Which part of the target does this binder cover? It lies over a compact patch where a short turn, rich in aromatic, proline and histidine side chains, meets the start of the chain and one edge of a neighbouring strand. The target is a RelE/StbE-family mRNA interferase toxin from Duganella, the toxin half of a type II toxin-antitoxin system. The binder is an antibody Fv, a heavy and a light variable domain.

Target sequence: MNARWTRRAAQDRKSLFDYIEQRSVEGAISTDEEIRKMATLIADFPHLGHQGRVSGTFEFDITKQIVLVYRLRPRLQVVEFLRVIHTRRDFP

Starting binder sequence: VH: EVQLVESGGVLVKPGGSLKLSCAASGFTFSSYLMSWVRQTPEKRLEWVATINKAGDGTYYTDDVKGRFTVSRDNARNNLFLQMSHLRSEDTGIYYCSREQGSMGFDFWGRGTTLTVSS VL: DIQMTQSPTSLSVSVGETVTITCRISENVNNGLAWYQQKEGKSPQLLVYAGSYLADGVPSRFSGSGSGTQYSLKINSLQSEDFGNYYCQHILGPSTTFGGGTKVEIK

Structure prediction before any mutation:
Amino acid sequence: MNARWTRRAAQDRKSLFDYIEQRSVEGAISTDEEIRKMATLIADFPHLGHQGRVSGTFEFDITKQIVLVYRLRPRLQVVEFLRVIHTRRDFP
Amino acid sequence: EVQLVESGGVLVKPGGSLKLSCAASGFTFSSYLMSWVRQTPEKRLEWVATINKAGDGTYYTDDVKGRFTVSRDNARNNLFLQMSHLRSEDTGIYYCSREQGSMGFDFWGRGTTLTVSS
Amino acid sequence: DIQMTQSPTSLSVSVGETVTITCRISENVNNGLAWYQQKEGKSPQLLVYAGSYLADGVPSRFSGSGSGTQYSLKINSLQSEDFGNYYCQHILGPSTTFGGGTKVEIK
């Protein structure tokens, strides 16, 4: 499938990058690279994620603290990334 | 329009080696995951191996790890399965198949028959 | 690893009957499940993907349903061309497994 990032997911990804960058530029780059790698893997194997908290979504744990939320658009052959969530910040 | 044609299946003695080929046409080969699936004489379907679009990610069922290698040539639209240390349990019809993520195997070749027997 | 139980192993039915084939999986596969038909002497053909989507060209008398650990393929008003073997397949990551098959034959 082809990966698509919603506007909100792109904003989440940027916000997460900026948050980590305040403490470590290398940490921000490494984390964002891991997000990109996992998004590519999910586009090849969309069922790697578990059933999401929201009906019709999937979730994949990038780390214990970072969750990638997506849905499948099978007829369009698209995996749509909806959110990048920091669980200590965004999932109290 | 979409075609997948397997070749190379023959009778081989146990412990032998063999390379299967699959020629693809009618679609953009490099845009798809490709897989090998075998069918036993008892009609069971067994996934064997999958290769990603670029050819740098390979995945195998546990039974064939270390014995089989899947590869692809995107310039020539070919999928390959190199097999070694063949066992009687490897006997079957070998299909190459096309995959689009979680969409299942939407096209299958006609198969090539491998027999491993003394 | 993931265990799959496909039932029944065989069915003897008449044209016009409704057939249901069930696939039970030991883990939640999150609709990562497909159904295939294989007619005698032919390669498998995709019927249903992602649990419930009909593949292109598949008649509407076929339907897939289920979730989690149990999925079903239904054939409403079975036609003479529908006799053959049926297989479910789970897809969870790159790894995949097929069910044992169901032979659907003329009564």

How are residues named? H: marks the binder's heavy chain and L: its light chain, each numbered sequentially from its first residue. Residues without a prefix belong to the toxin.

How does the starting design sit on the toxin? In the model, F45 is the centre of the patch: H:L33, H:Y59 and L:P94 all pack against it, and H:L33 also reaches D44. H:S102 rests on P46, H:M103 on M1 and P74, H:Q100 on Q77, and L:Y53 on P74 and R75. L:N30 uses its backbone to hydrogen-bond H47, while its side chain packs on F58.

How firm is all this? Structures and binding effects alike are computed, and no experiment has tested them.

## Round 1: H:E99->F

Is predicted binding lost with H:E99->F, a mutation in the heavy chain's third loop, CDR-H3?

Result: Yes, binding is predicted to decline, so the parent sequence stays as it is. H:E99 has no steady contact with the toxin. H:F99 does gain one, packing on F45, an aromatic ring against an aromatic ring. The new contact therefore doesn't explain the decline. It shows that an added contact is no guarantee of a better predicted binder.

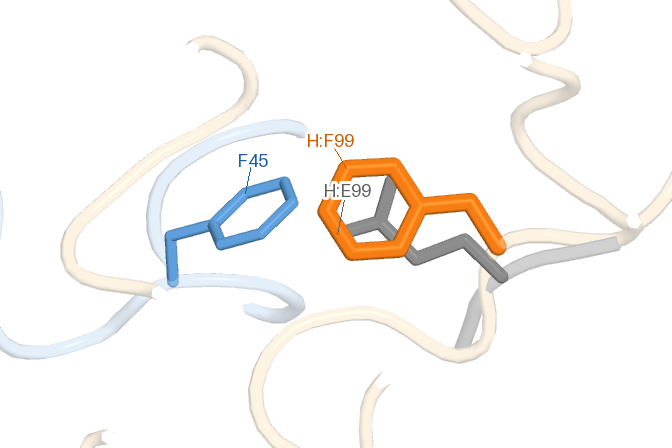
H:E99->F near the target's F45, with the old side chain in gray, the new one in orange and the target residue in blue; the old binder is laid onto the new pose. In every panel, a dashed line is a polar contact in that particular model; only those that persist from model to model count as bonds in the text.

## Round 2: H:K53->L

Is binding to the toxin preserved in the H:K53->L variant, which changes a residue in CDR-H2?

Result: No, it's predicted to be strongly reduced, and the parent sequence is kept. H:K53 is only lightly involved, grazing M1 and D44. With leucine there, the model no longer settles on a placement it trusts, so no new contacts can be read. A likely reason is polarity: leucine puts a greasy side chain beside the charged D44, where lysine is polar and positively charged.

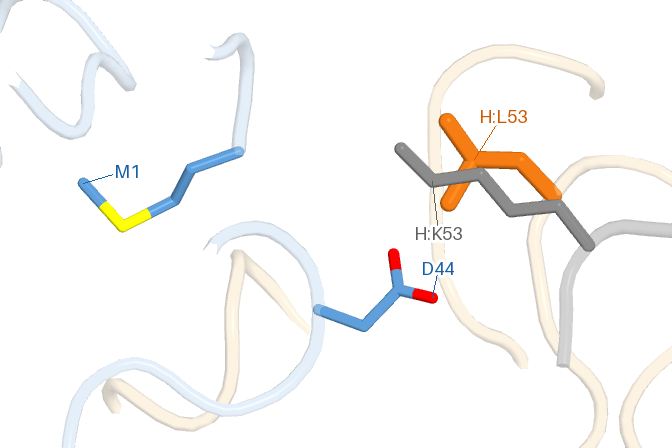
H:K53->L, with the target's M1 and D44.

## Round 3: H:L33->F

How is the predicted favourability of binding affected by H:L33->F, in CDR-H1?

Result: It goes down, by a large margin, and the parent sequence is unchanged. H:L33 packs on D44 and F45, in the middle of the interface. Phenylalanine is also hydrophobic, yet the modelled complex loses its dependable pose. Size is the probable difference: the ring is bulkier than leucine, and this spot may have no room for it.

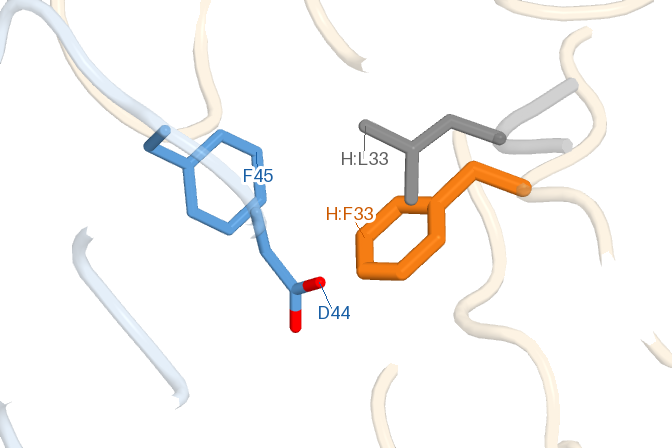
H:L33->F, with the target's D44 and F45.

## Round 4: H:L33->T + H:N52->H + L:Y53->I

Is the H:L33->T + H:N52->H + L:Y53->I variant going to bind the toxin worse, by prediction?

Result: Yes, much worse, and none of the three is carried forward. In the parent sequence H:L33 packs on D44 and F45, H:N52 in CDR-H2 just brushes D44, and L:Y53 in CDR-L2 packs on P74 and R75. The variant has no reliable pose, so the fate of each contact is unknown. Threonine is smaller and more polar than leucine, which may weaken the hold on F45, but the three mutations arrive together and the blame can't be divided.

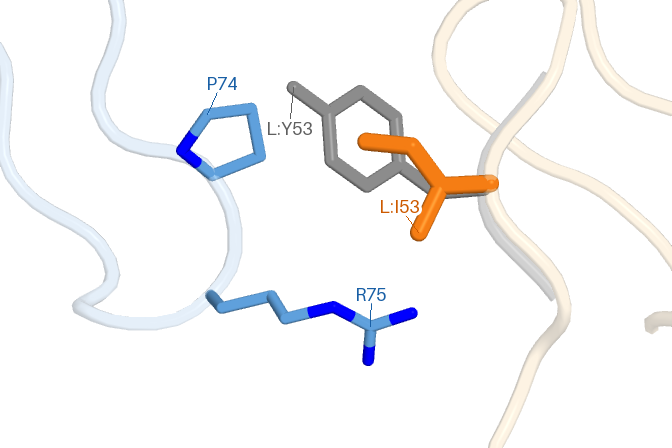
L:Y53->I, with the target's P74 and R75; the variant is laid onto the earlier design's pose.

## Round 5: H:K53->N + H:E99->F + L:I91->Y

Is predicted binding lost with H:K53->N + H:E99->F + L:I91->Y?

Result: No, it's gained, and all three mutations enter the parent sequence. H:N53 gives up lysine's light touch on M1 and D44. H:F99 packs on F45. In CDR-L3, L:I91 only skims H47, whereas L:Y91 packs on it, plausibly because an aromatic ring offers histidine a broader surface.

What else moves? H:Y32 now packs on Q77 and hydrogen-bonds it, and the side chain of L:N30 hydrogen-bonds the backbone of H47. In exchange, H:S102 leaves P46, L:N30 leaves F58 and L:Y53 leaves P74. H:E99->F alone is predicted to hurt, so the benefit belongs to the combination, and no single member can claim it.

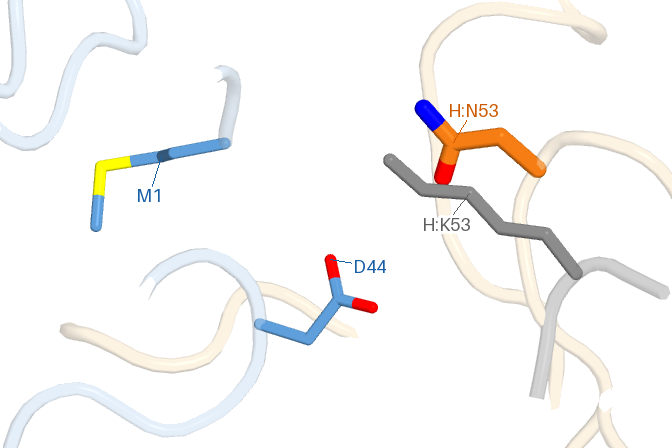
H:K53->N, with the target's M1 and D44.

## Round 6: H:G101->N

Is binding to the toxin preserved in the H:G101->N variant, at a glycine in CDR-H3?

Result: No, the predicted binding is greatly reduced, and the parent sequence stands. H:G101 lies close to D44, P46 and H47 without gripping any of them. Asparagine leaves the model without a pose it can rely on. Glycine has no side chain, so the likely trouble is bulk in a tight space.

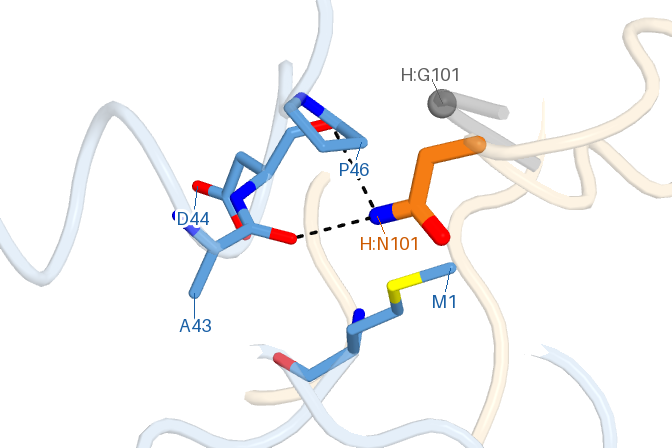
H:G101->N, with the target's M1, A43, D44 and P46.

## Round 7: H:F99->Y

How is the predicted favourability of binding affected by H:F99->Y?

Result: It goes down, and steeply, so H:F99 remains in the parent sequence. The contacts give no explanation: phenylalanine packs on F45, and tyrosine packs on F45 too. The two side chains differ only by a hydroxyl group, so that added polarity may be unwelcome here, though the model shows no clash or lost partner to confirm it.

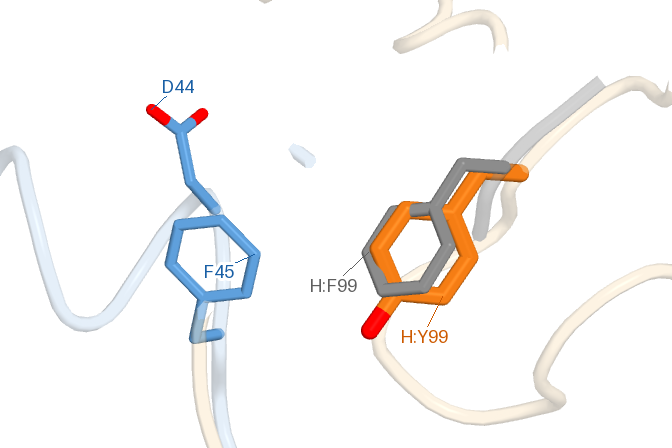
H:F99->Y, with the target's D44 and F45.

## Round 8: H:G101->F

Is the H:G101->F variant going to bind the toxin worse, by prediction?

Result: Yes, far worse, and glycine is retained. This is the same CDR-H3 position that skims D44, P46 and H47, now given a large aromatic ring. Again no trustworthy pose comes out. The result fits the idea of a crowded site, since phenylalanine is much larger than glycine.

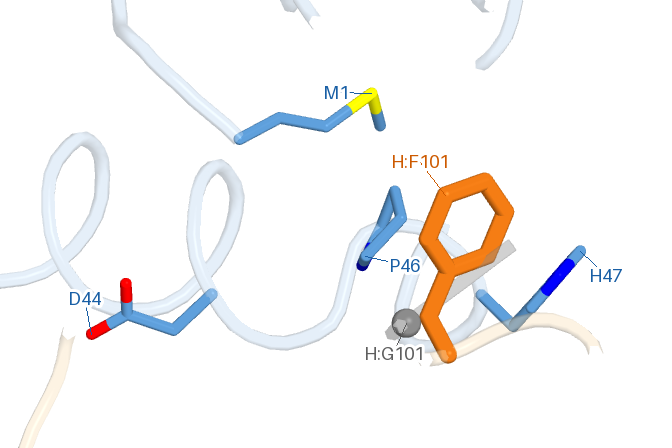
H:G101->F, with the target's M1, D44, P46 and H47.

## Round 9: L:L92->R

Is predicted binding lost with L:L92->R, in CDR-L3?

Result: No, it's gained, and L:R92 joins the parent sequence. L:L92 packs on H47 and L48. That packing gives way to a hydrogen bond between the backbones of L:R92 and L48, and the side chain of L:N30 adds another to the backbone of L48. The extra hydrogen bonding may outweigh the lost packing. The arginine side chain itself shows no listed contact, so its charge can't be credited directly.

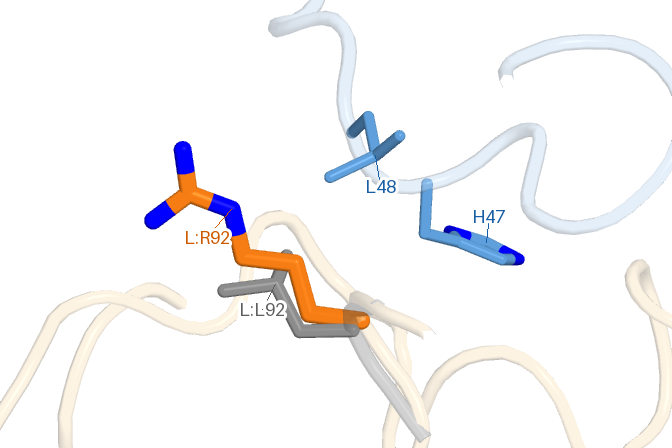
L:L92->R, with the target's H47 and L48.

## Round 10: H:S102->T + L:Y91->W + L:P94->D

Is binding to the toxin preserved in the H:S102->T + L:Y91->W + L:P94->D variant?

Result: No, it's predicted to fall sharply, and the parent sequence is kept. Beforehand, H:S102 makes only glancing contact with M1, P46, H47, L72 and P74, while L:Y91 packs on H47 and L:P94 on F45. Afterwards no pose is dependable. Aspartate replaces a hydrophobic proline facing F45 with a negative charge, a plausible source of harm, but the other two mutations may share in it.

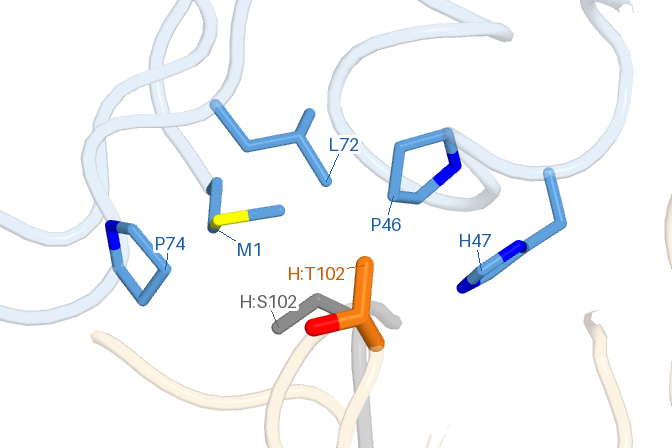
H:S102->T, with the target's M1, P46, H47, L72 and P74; the variant is laid onto the earlier design's pose.

## Round 11: H:G101->L

How is the predicted favourability of binding affected by H:G101->L?

Result: It goes down, plainly though less drastically than with asparagine or phenylalanine, and glycine stays. This time a pose survives, and it looks busy. H:L101 packs on M1, P46 and Q77. The side chains of H:N53, H:Q100 and H:S102 gain hydrogen bonds to the M1 backbone, Q77 and H47 respectively.

What is given up? H:F99 no longer packs on F45, and L:N30 loses its hydrogen bond to the L48 backbone. Leucine's bulk probably shifts the loop, and the new contacts don't seem to make up for the old ones.

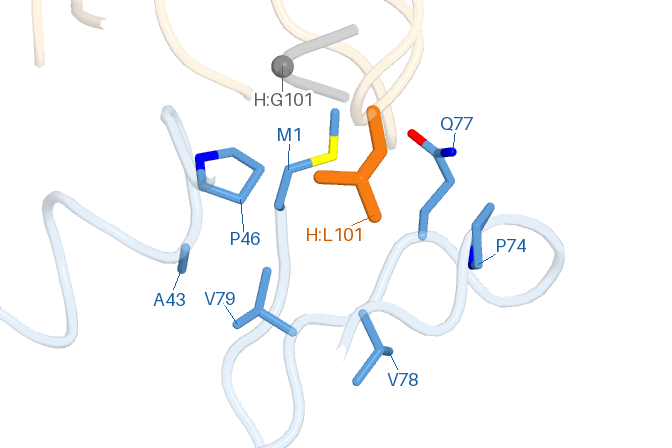
H:G101->L, with the target's M1, A43, P46, P74, Q77, V78 and V79.

## Round 12: L:P94->T

Is the L:P94->T variant going to bind the toxin worse, by prediction?

Result: Yes, much worse, so the parent sequence keeps its proline. L:P94 sits in CDR-L3 and packs on F45. With threonine the model finds no placement it can stand behind. Because this mutation comes alone, the loss can be assigned to it. Proline is rigid and hydrophobic, while threonine is more flexible and carries a hydroxyl, which probably suits F45 less well.

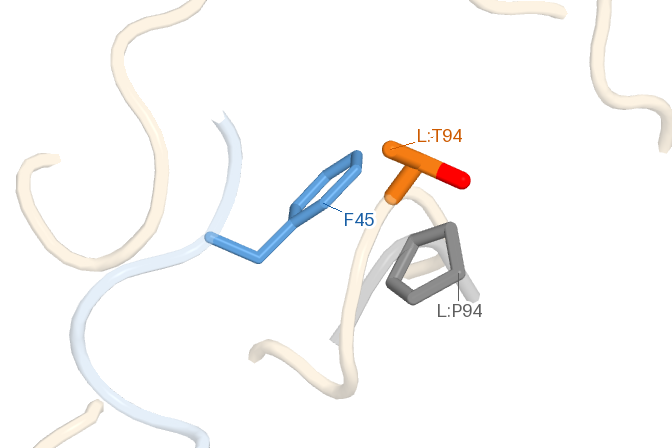
L:P94->T, with the target's F45; the variant is laid onto the earlier design's pose.

## Round 13: H:G101->S + L:N31->F + L:G93->Y

Is predicted binding lost with H:G101->S + L:N31->F + L:G93->Y?

Result: In part: it's predicted to decline, and none of the three is adopted. Yet contacts multiply. H:S101 packs on M1, D44 and P46, and its side chain hydrogen-bonds the backbones of M1, A43 and D44. L:F31 moves from a faint touch on H47 to packing on Q51, and L:Y93, where glycine barely meets F45 and L48, packs on L48. H:Q100 hydrogen-bonds Q77, and L:R92 packs on H47 and bonds its backbone.

What disappears? Both hydrogen bonds to L48 go: the one from the L:N30 side chain and the backbone pair with L:R92. Losing them may matter, but the three mutations can't be separated.

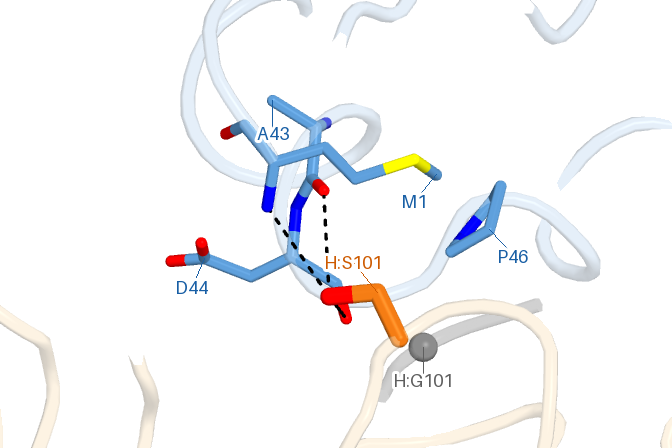
H:G101->S, with the target's M1, A43, D44 and P46.

## Round 14: L:R92->D

Is binding to the toxin preserved in the L:R92->D variant?

Result: No, it's predicted to drop heavily, and arginine stays in the parent sequence. L:R92 pairs with L48 backbone to backbone. Aspartate yields no credible pose, so whether that pairing survives is unknown. The mutation swaps a positive charge for a negative one, and a negative charge is probably what this spot tolerates poorly.

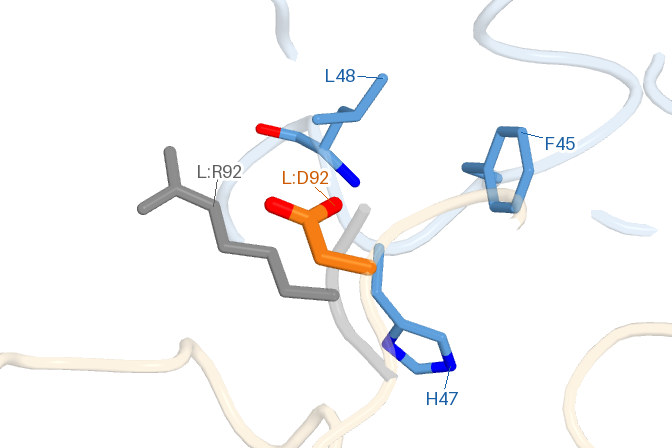
L:R92->D, with the target's F45, H47 and L48; the variant is laid onto the earlier design's pose.

## Round 15: L:R92->Y

How is the predicted favourability of binding affected by L:R92->Y?

Result: It is essentially unaffected, and with no gain to bank, the parent sequence keeps arginine. The contacts are traded. L:Y92 packs on H47 and L48, while the backbone pairing with L48 and the L:N30 side-chain hydrogen bond to that residue's backbone both go. Packing by an aromatic ring seems to compensate for the lost hydrogen bonds, so a positive charge isn't essential here.

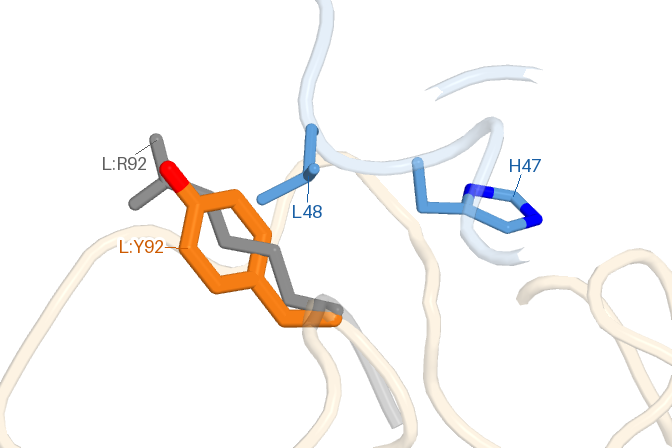
L:R92->Y, with the target's H47 and L48.

## Round 16: H:G57->T

Is the H:G57->T variant going to bind the toxin worse, by prediction?

Result: No, better, and H:T57 enters the parent sequence. Position 57 lies in CDR-H2 and has no steady contact with the toxin, either as glycine or as threonine, so contacts don't explain the gain. Threonine is less flexible than glycine and may steady the loop from a distance, but that is only a possibility.

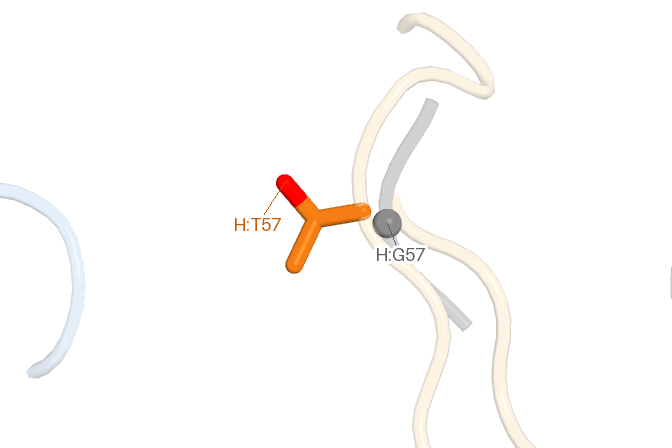
H:G57->T, with no target residue close enough to be drawn.

## Round 17: L:Y91->R + L:R92->K + L:P94->I

Is predicted binding lost with L:Y91->R + L:R92->K + L:P94->I?

Result: Yes, to a large extent, and the parent sequence is left alone. All three mutations fall in CDR-L3. In the parent sequence L:Y91 and L:R92 pack on H47, L:R92 also pairs with the L48 backbone, and L:P94 packs on F45. No sound pose remains. Replacing tyrosine with arginine removes an aromatic ring from H47, which may contribute, but the shares can't be told apart.

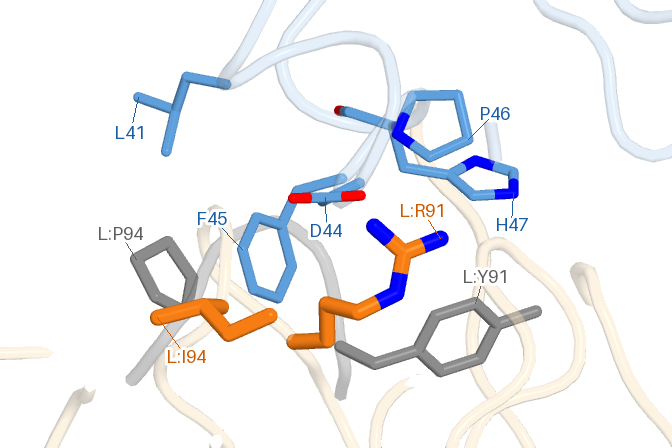
L:Y91->R and L:P94->I, with the target's L41, D44, F45, P46 and H47; the variant is laid onto the earlier design's pose.

## The design that remains

Which sequence is predicted best overall? The parent sequence as it stands after H:G57->T. It differs from the start by H:K53->N, H:G57->T, H:E99->F, L:I91->Y and L:L92->R, and is predicted to bind far better, with moderate confidence in the modelled interface.

Final binder sequence: VH: EVQLVESGGVLVKPGGSLKLSCAASGFTFSSYLMSWVRQTPEKRLEWVATINNAGDTTYYTDDVKGRFTVSRDNARNNLFLQMSHLRSEDTGIYYCSRFQGSMGFDFWGRGTTLTVSS VL: DIQMTQSPTSLSVSVGETVTITCRISENVNNGLAWYQQKEGKSPQLLVYAGSYLADGVPSRFSGSGSGTQYSLKINSLQSEDFGNYYCQHYRGPSTTFGGGTKVEIK

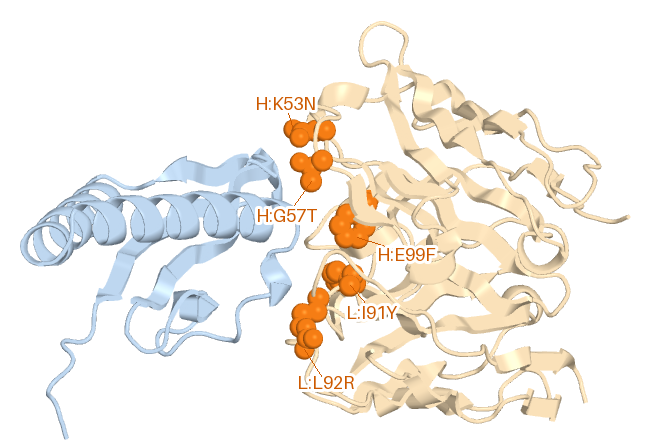
The whole final complex, with the target in pale blue, the binder in pale orange, and the side chains that differ from the start as orange spheres.

## What this target wants from a binder

Which positions carry the interface? The predictions favor a hydrophobic cluster around F45, made by H:L33, H:Y59, H:F99 and L:P94. Beside it, L:N30, L:G32, L:Y91 and L:R92 hold the stretch from H47 to H50, and H:Y32 packs on Q77.

What does each position need? H:33 favors leucine: phenylalanine alone fails, and threonine fails in company. L:94 favors proline, since threonine alone is enough to undo the predicted binding. H:99 favors phenylalanine over tyrosine in the improved design, though phenylalanine alone doesn't help the starting one. L:91 appears to suit tyrosine, but every test there comes with other mutations. L:92 accepts arginine or tyrosine about equally. H:53 seems to prefer a polar residue, with asparagine seen only in a combination. H:57 favors threonine, for reasons the contacts don't show.

What is best avoided? Any side chain at H:101, where asparagine, phenylalanine and leucine each hurt alone and serine does so in company; leucine at H:53; and a negative charge at L:92. Above all, the predictions favor keeping the contacts with F45 and the H47-L48 backbone over collecting new ones elsewhere.